# A minibinder for a Bacillales lipoyl-binding domain

The binder covers an exposed strand near the N-terminus of its target, a lipoyl-binding domain-containing protein from Bacillales, together with the surrounding loops. This surface offers free backbone hydrogen-bonding groups, a hydrophobic patch and several acidic side chains. All structures and binding effects described here are computed, and none is measured.

Target sequence: MKVRYEIISPYHGVITRVLSSPYSYIYEGESVCLIKTENALVEIKADLSGSIESLYVKQGEVVAPGKVLATIEEDFLSVNAGSD

Starting binder: DRFREILRLLRKNPVVETPELSKSELRRLLNEAKAYATKDGQASVNALRTIVLRRGETPKRILFRRLSSGDISITLVFPDGSRYSNEVPFRDDQ

The binder's strand 4 pairs with the target's strand at Glu6 and Ile8, while helix 3 lies across target Ile8, Tyr11, Pro65 and Gly66. Strands 2 and 3 reach target Tyr5, Glu28, Asp47 and Glu74. Every swap is made in the binder, and each mutant is compared with the parent sequence, meaning the best design so far.

## Helix 3 and the paired strands

Leu48→Tyr with Arg65→Lys is a large predicted loss for binding. In the parent, binder Leu48 on helix 3 rests against target Ile8, and Arg65 on strand 2 forms a salt bridge with target Glu74. The mutant has no reliably placed complex. Tyrosine may crowd the interface and lysine may reach the acid less well, but the effects cannot be separated.

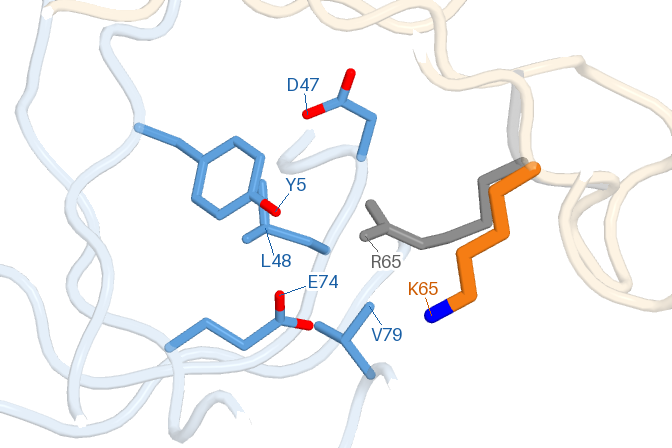
Arg65→Lys overlaid on the parent's pose near target Tyr5, Asp47, Leu48 and Glu74, with the old side chain gray, the new one orange and target residues blue. The close-ups each come from a single predicted structure, whose polar contacts are dashed; the text follows the consensus of the predictions, so the two can differ.

Should the binder carry Tyr84→His, its predicted affinity falls sharply. Tyr84, on strand 4, lies against target Glu6, Ile8 and Val68. Histidine leaves the binding position uncertain, perhaps because its smaller, more polar ring covers this largely nonpolar patch poorly.

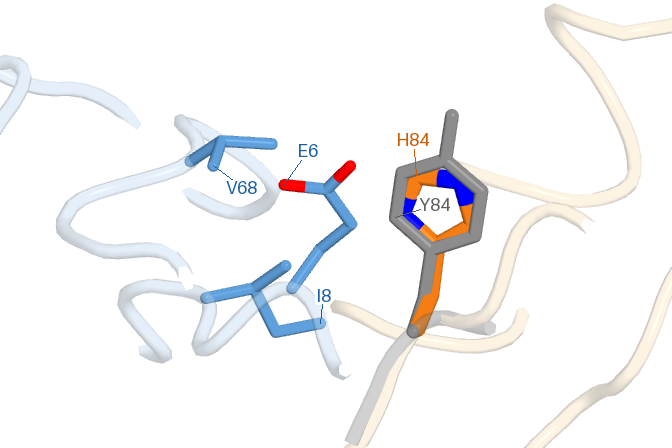
Tyr84→His overlaid on the parent's pose, with target Glu6, Ile8 and Val68.

The binder bearing Asn86→Ser greatly underperforms the parent sequence in predicted binding. Asn86, further along strand 4, touches target Ile8 and hydrogen-bonds through its backbone to target Asp47. No trustworthy complex emerges with serine. It has the same backbone groups, so the likelier problem is its shorter reach toward Ile8.

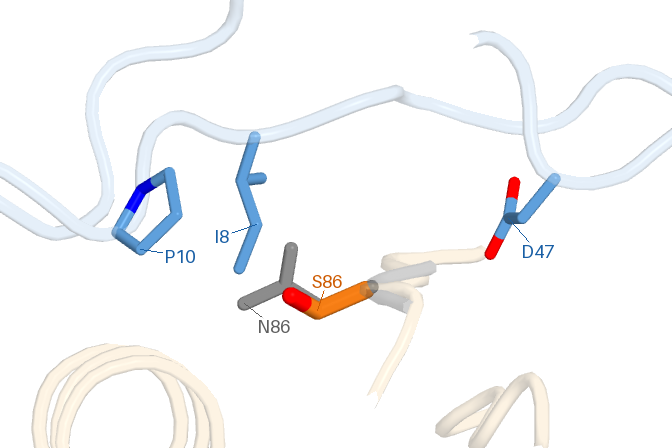
Asn86→Ser overlaid on the parent's pose, with target Ile8, Pro10 and Asp47.

Arg83→Ile is predicted to reduce affinity greatly. Arg83 on strand 4 stretches over target Val3 and Tyr5, hydrogen-bonds to Tyr5 and pairs its backbone with target Glu6. The mutant's placement is unresolved. Isoleucine generally suits strands, but it probably lacks the length needed here.

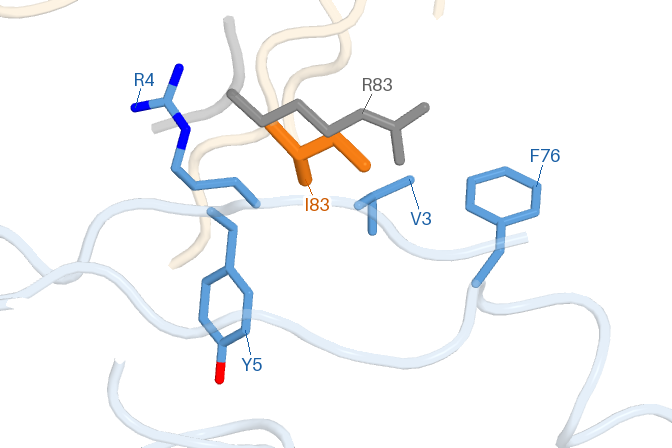
Arg83→Ile with target Val3, Arg4, Tyr5 and Phe76.

Modelled binding with Asp40→Trp and Ser73→Asn worsens greatly. In the parent, Asp40 on helix 3 hydrogen-bonds to target Tyr11, and Ser73 on strand 3 nestles against target Asp47 and hydrogen-bonds to it. The mutant does not dock convincingly. Tryptophan removes a hydrogen-bond acceptor and asparagine enlarges a close-fitting donor, so either could be responsible.

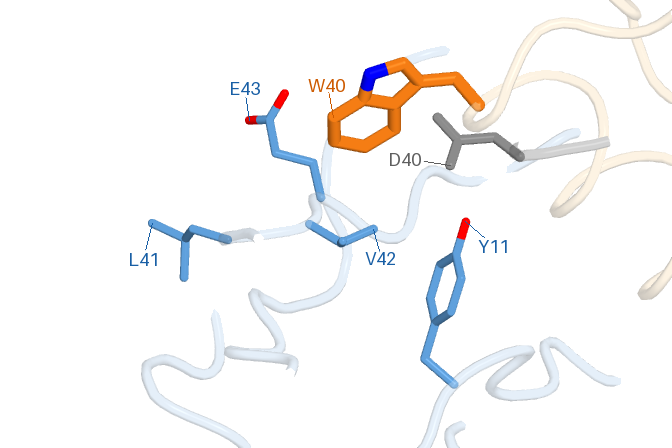
Asp40→Trp with target Tyr11, Leu41, Val42 and Glu43.

## The N-terminus and the face over target Ile8

Asp1→Ser with Arg55→Lys is a predicted gain for binding, and this mutant becomes the parent sequence. Neither the N-terminal residue nor position 55 on helix 3 makes lasting contact with the target, before or after. The contacts therefore do not explain the gain, and neither swap can be credited alone.

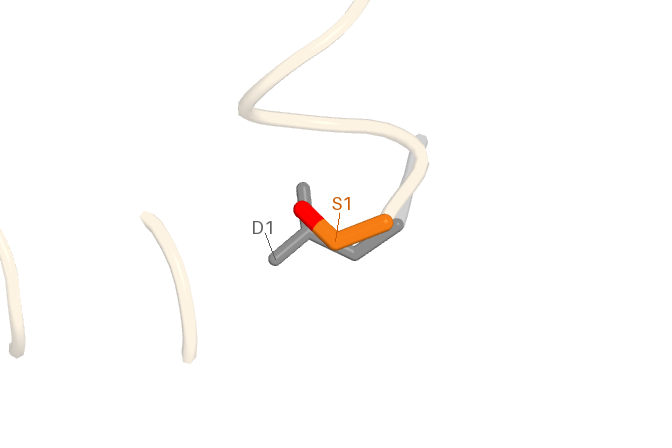
Asp1→Ser, with no target residue near enough to be drawn.

With Ser44→Thr and Leu48→Val, the binder's expected affinity drops steeply. On the parent's helix 3, Ser44 only grazes target Pro10, while Leu48 meets target Ile8. The mutant finds no dependable binding position. Both new residues are β-branched, which helices tend to disfavor, and valine may fall short of Ile8. Leucine may simply fit best, although neither of its replacements is tested alone.

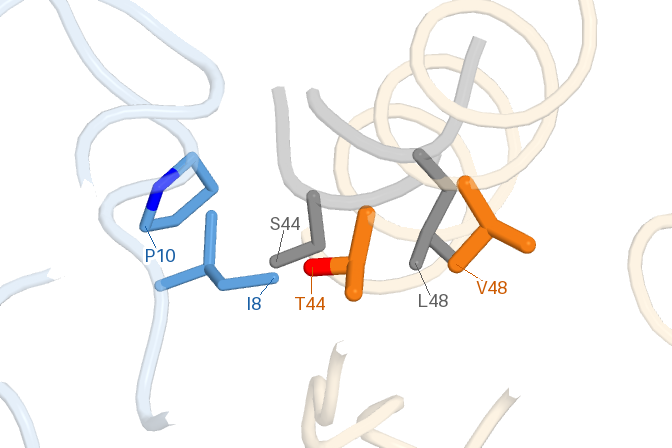
Ser44→Thr and Leu48→Val with target Ile8 and Pro10.

The Tyr84→Leu mutant falls far behind the parent sequence in predicted binding. The ring lying against target Glu6, Ile8 and Val68 is gone, and the complex becomes uncertain. Taken with histidine, this suggests that neither a ring nor hydrophobicity is enough, and that the site favors tyrosine's broad shape.

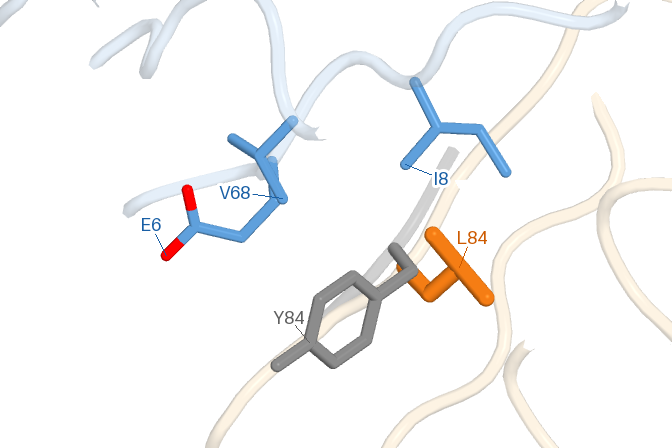
Tyr84→Leu overlaid on the parent's pose, with target Glu6, Ile8 and Val68.

Arg54→Lys together with Tyr84→Leu is predicted to weaken affinity severely. Arg54 on helix 3 normally donates a hydrogen bond to the backbone of target Gly66, and Tyr84 covers the neighboring patch. The mutant cannot be placed reliably. Since Tyr84→Leu has that effect alone, this says little about lysine at 54.

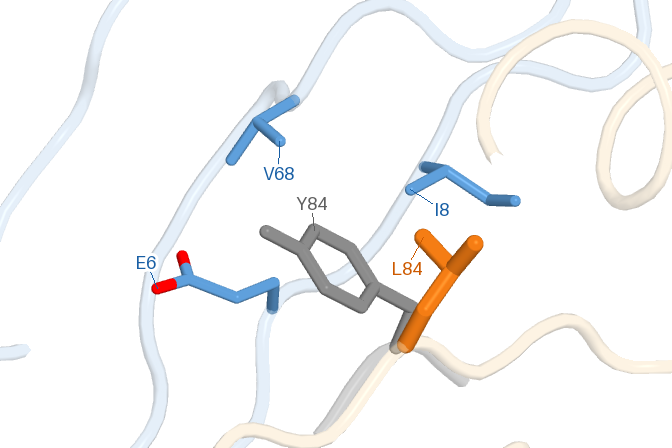
Tyr84→Leu from the double mutant, overlaid on the parent's pose with target Glu6, Ile8 and Val68.

Computed binding with Ile51→Leu and Ser85→Tyr deteriorates sharply. Ile51 on helix 3 fits against target Ile8 and Gly66. Ser85 on strand 4 pairs its backbone with target Glu6 and Ile8 and hydrogen-bonds to target Asp47. The mutant yields no credible arrangement. A bulky ring could pry the paired strands apart, though leucine's different branching may also contribute.

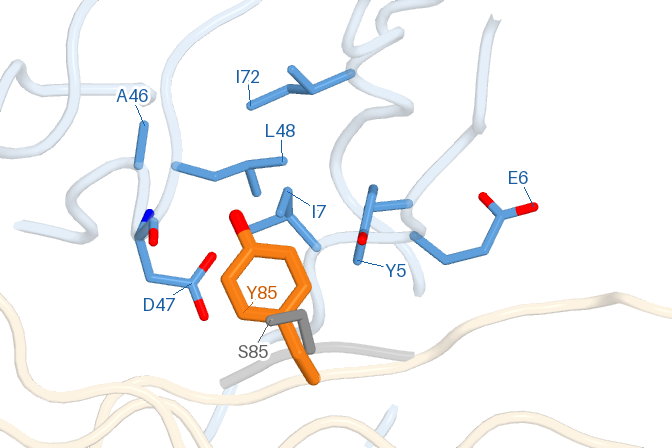
Ser85→Tyr overlaid on the parent's pose, with target Tyr5, Glu6, Ile7 and Asp47.

Ala43→Lys with Arg65→Lys is a heavy loss for predicted binding. In this parent, Ala43 on helix 3 sits against target Pro10 and Tyr11, while Arg65 only brushes target Tyr5, Asp47, Leu48 and Glu74. The mutant's docking is unsettled. A long, charged chain may not fit where alanine's methyl does, but Arg65→Lys appears in an earlier large loss too and could share the blame.

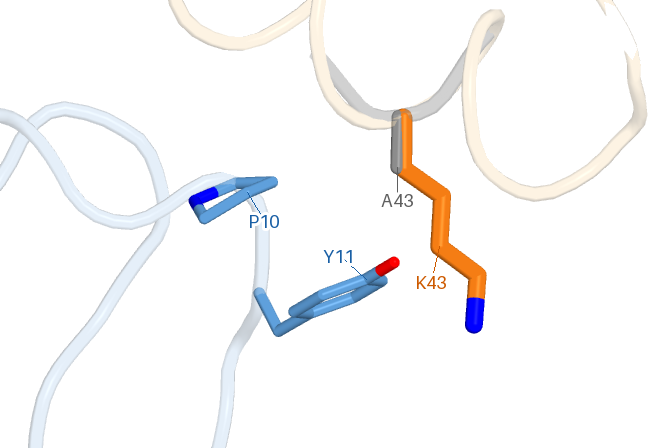
Ala43→Lys overlaid on the parent's pose, with target Pro10 and Tyr11.

## The binder's sheet and a nearby loop

If the binder carries Arg83→Leu, its modelled affinity plunges. Arginine spans target Val3 and Tyr5 and hydrogen-bonds to the latter, whereas the leucine mutant has no well-defined complex. As with isoleucine, a shorter hydrocarbon chain seems unable to stand in for it.

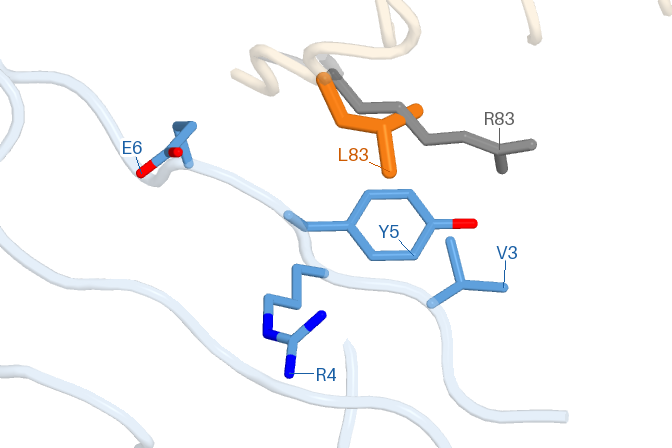
Arg83→Leu with target Val3, Arg4, Tyr5 and Glu6.

The binder bearing Glu87→Ala outperforms the parent sequence in predicted binding, and the swap is carried forward. Glu87 on strand 4 lightly touches target Lys45 and Asp47, and alanine keeps only a faint contact with Asp47. Removing a negative charge beside that aspartate plausibly relieves repulsion, outweighing any attraction to the lysine.

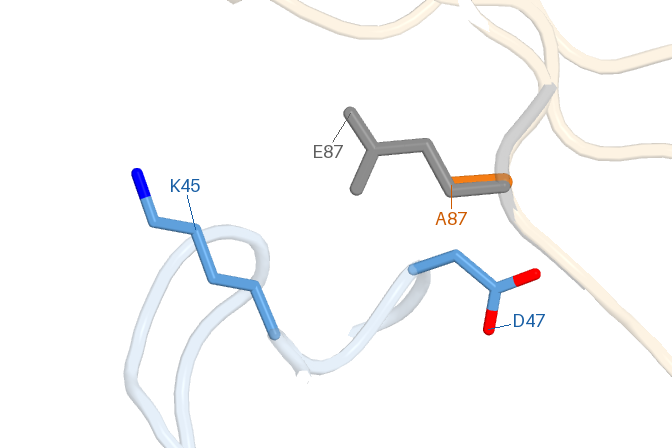
Glu87→Ala with target Lys45 and Asp47.

Thr58→Leu is predicted to leave affinity about unchanged, and the parent sequence keeps threonine. Neither side chain at this loop position steadily touches the target, so the added hydrophobic surface apparently has nothing there to engage.

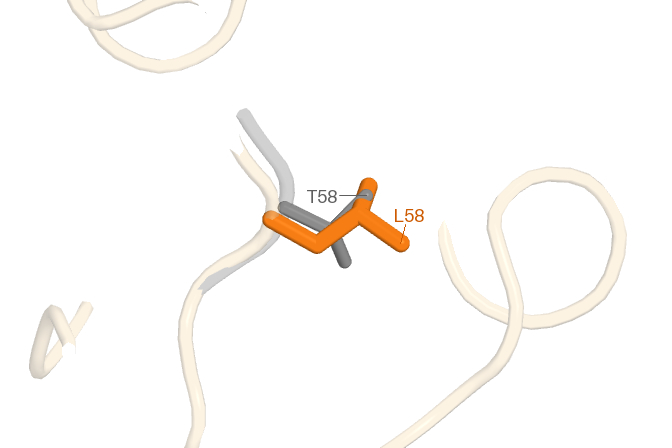
Thr58→Leu, with no target residue near enough to be drawn.

Predicted binding with Leu26→Met and Thr75→Ser improves, and both swaps join the parent sequence. Position 26 on helix 2 stays clear of the target, and Ser75 on strand 3 rests on target Tyr5 as threonine does. Binder Arg65 gains a hydrogen bond to Tyr5 and contact with target Leu48, while binder Tyr84 loses its contact with target Ile8. Dropping threonine's methyl may give Arg65 room, but a contribution from methionine cannot be excluded.

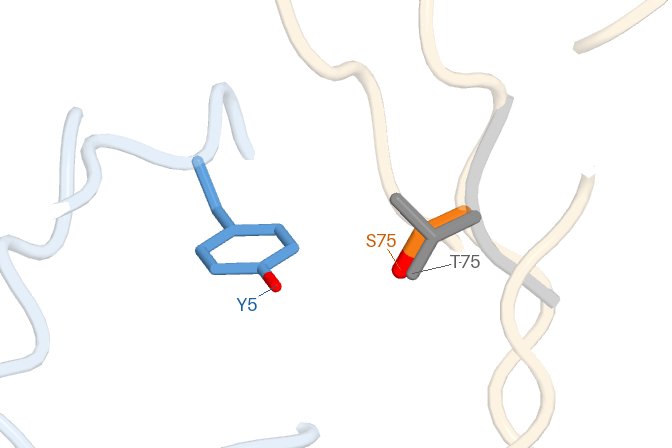
Thr75→Ser with target Tyr5.

Ser85→His is a predicted loss for binding. Histidine keeps the backbone pairing with target Glu6 and Ile8, presses against target Tyr5, Ile7 and Asp47, and adds a hydrogen bond to the Glu6 backbone. However, serine's bond to Asp47 disappears. The backbone bond to Asp47 also shifts from binder Asn86 to Ala87, and binder Tyr84 regains target Ile8. In line with the tyrosine mutant, a small hydroxyl seems to suit this spot better than a ring with more contacts.

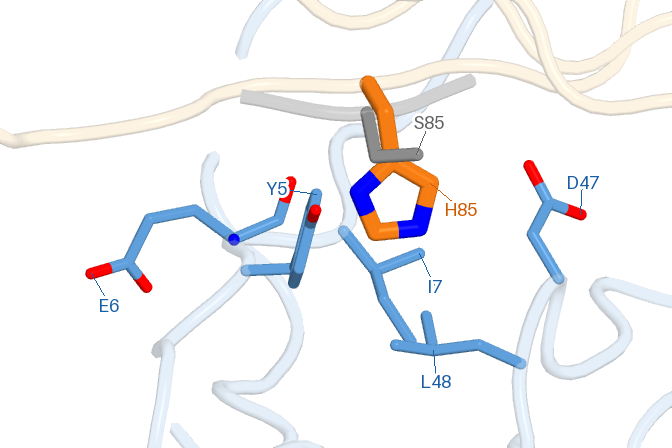
Ser85→His with target Tyr5, Glu6, Ile7, Asp47 and Leu48.

Should the binder carry Arg83→Gln, its expected affinity falls a long way. Glutamine retains the packing and hydrogen bond with target Tyr5 and the pairing with target Glu6, but no longer reaches target Val3. Binder Arg65 also lets go of target Tyr5 and Leu48, and binder Ser85 loses its backbone bond to target Ile8. Isoleucine, leucine and glutamine all lack arginine's length and positive charge, so either property may be what matters.

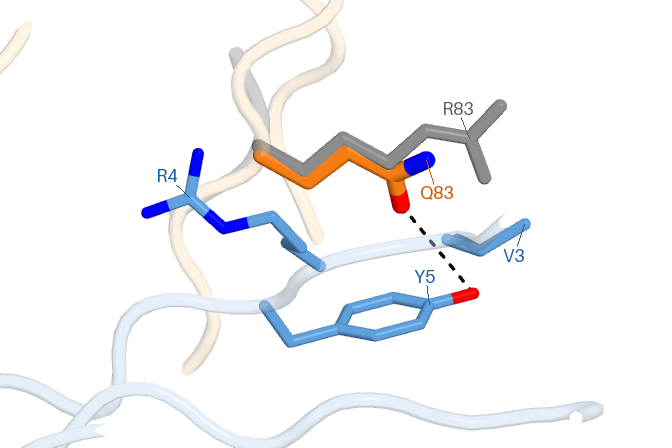
Arg83→Gln with target Val3, Arg4 and Tyr5.

## Helix 3 at target Pro65

The Ala47→Phe mutant is predicted to bind far more weakly than the parent sequence. Binder Ala47 sits directly against target Pro65, and with phenylalanine the complex cannot be modelled with confidence. The ring probably holds the helix away from a loop that a methyl group lets it approach.

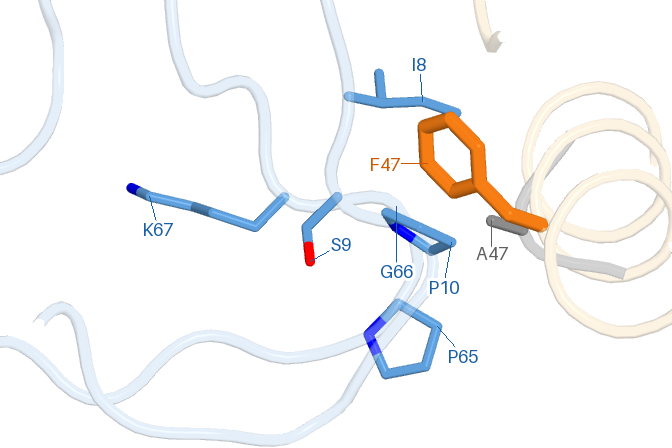
Ala47→Phe overlaid on the parent's pose, with target Ile8, Pro10, Pro65 and Gly66.

## The resulting complex

The best design carries Asp1→Ser, Leu26→Met, Arg55→Lys, Thr75→Ser and Glu87→Ala. It is predicted to bind far better than the starting binder, with a confidently modelled interface.

Final binder: SRFREILRLLRKNPVVETPELSKSEMRRLLNEAKAYATKDGQASVNALRTIVLRKGETPKRILFRRLSSGDISISLVFPDGSRYSNAVPFRDDQ

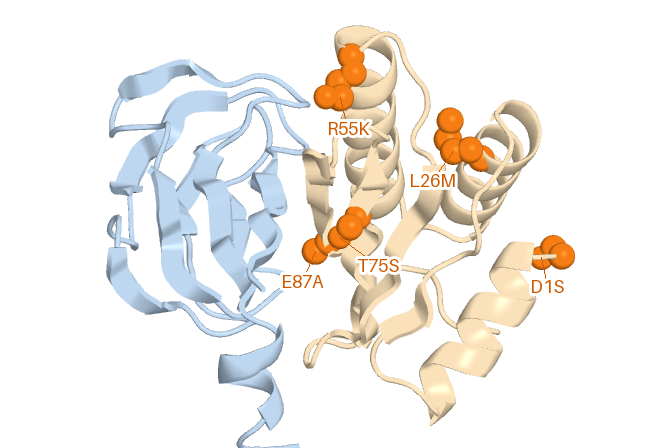
The whole final complex, with the target pale blue, the binder pale orange and the side chains that differ from the start as orange spheres.

## What the target wants

The predictions favor an intact strand 4 paired with target Glu6 and Ile8. On the binder, that means a long, positive Arg83 over target Val3 and Tyr5, a broad Tyr84 against target Glu6 and Val68, a small Ser85 bonding to target Asp47, and Asn86 reaching target Ile8. Position 87 does better as alanine than as an acid beside Asp47.

On helix 3, they favor a small Ala47 against target Pro65. Evidence for the rest of this face comes from paired swaps and is less certain: it supports a small Ala43, aliphatic Leu48 and Ile51 over target Ile8, and Asp40 bonding to target Tyr11. The same caution applies to Arg65 near target Glu74 and the small hydroxyl side chains at binder positions 73 and 75. Binder Arg54 holds the target's Gly66 backbone, and binder Leu67 and Ser68 meet target Glu28, but their importance is not isolated.

The predictions argue against rings at the close-fitting binder positions 47 and 85, and against smaller side chains at 83, 84 and 86. The predicted gains come from modest changes at the rim of the interface or away from it, with the central side chains left in place.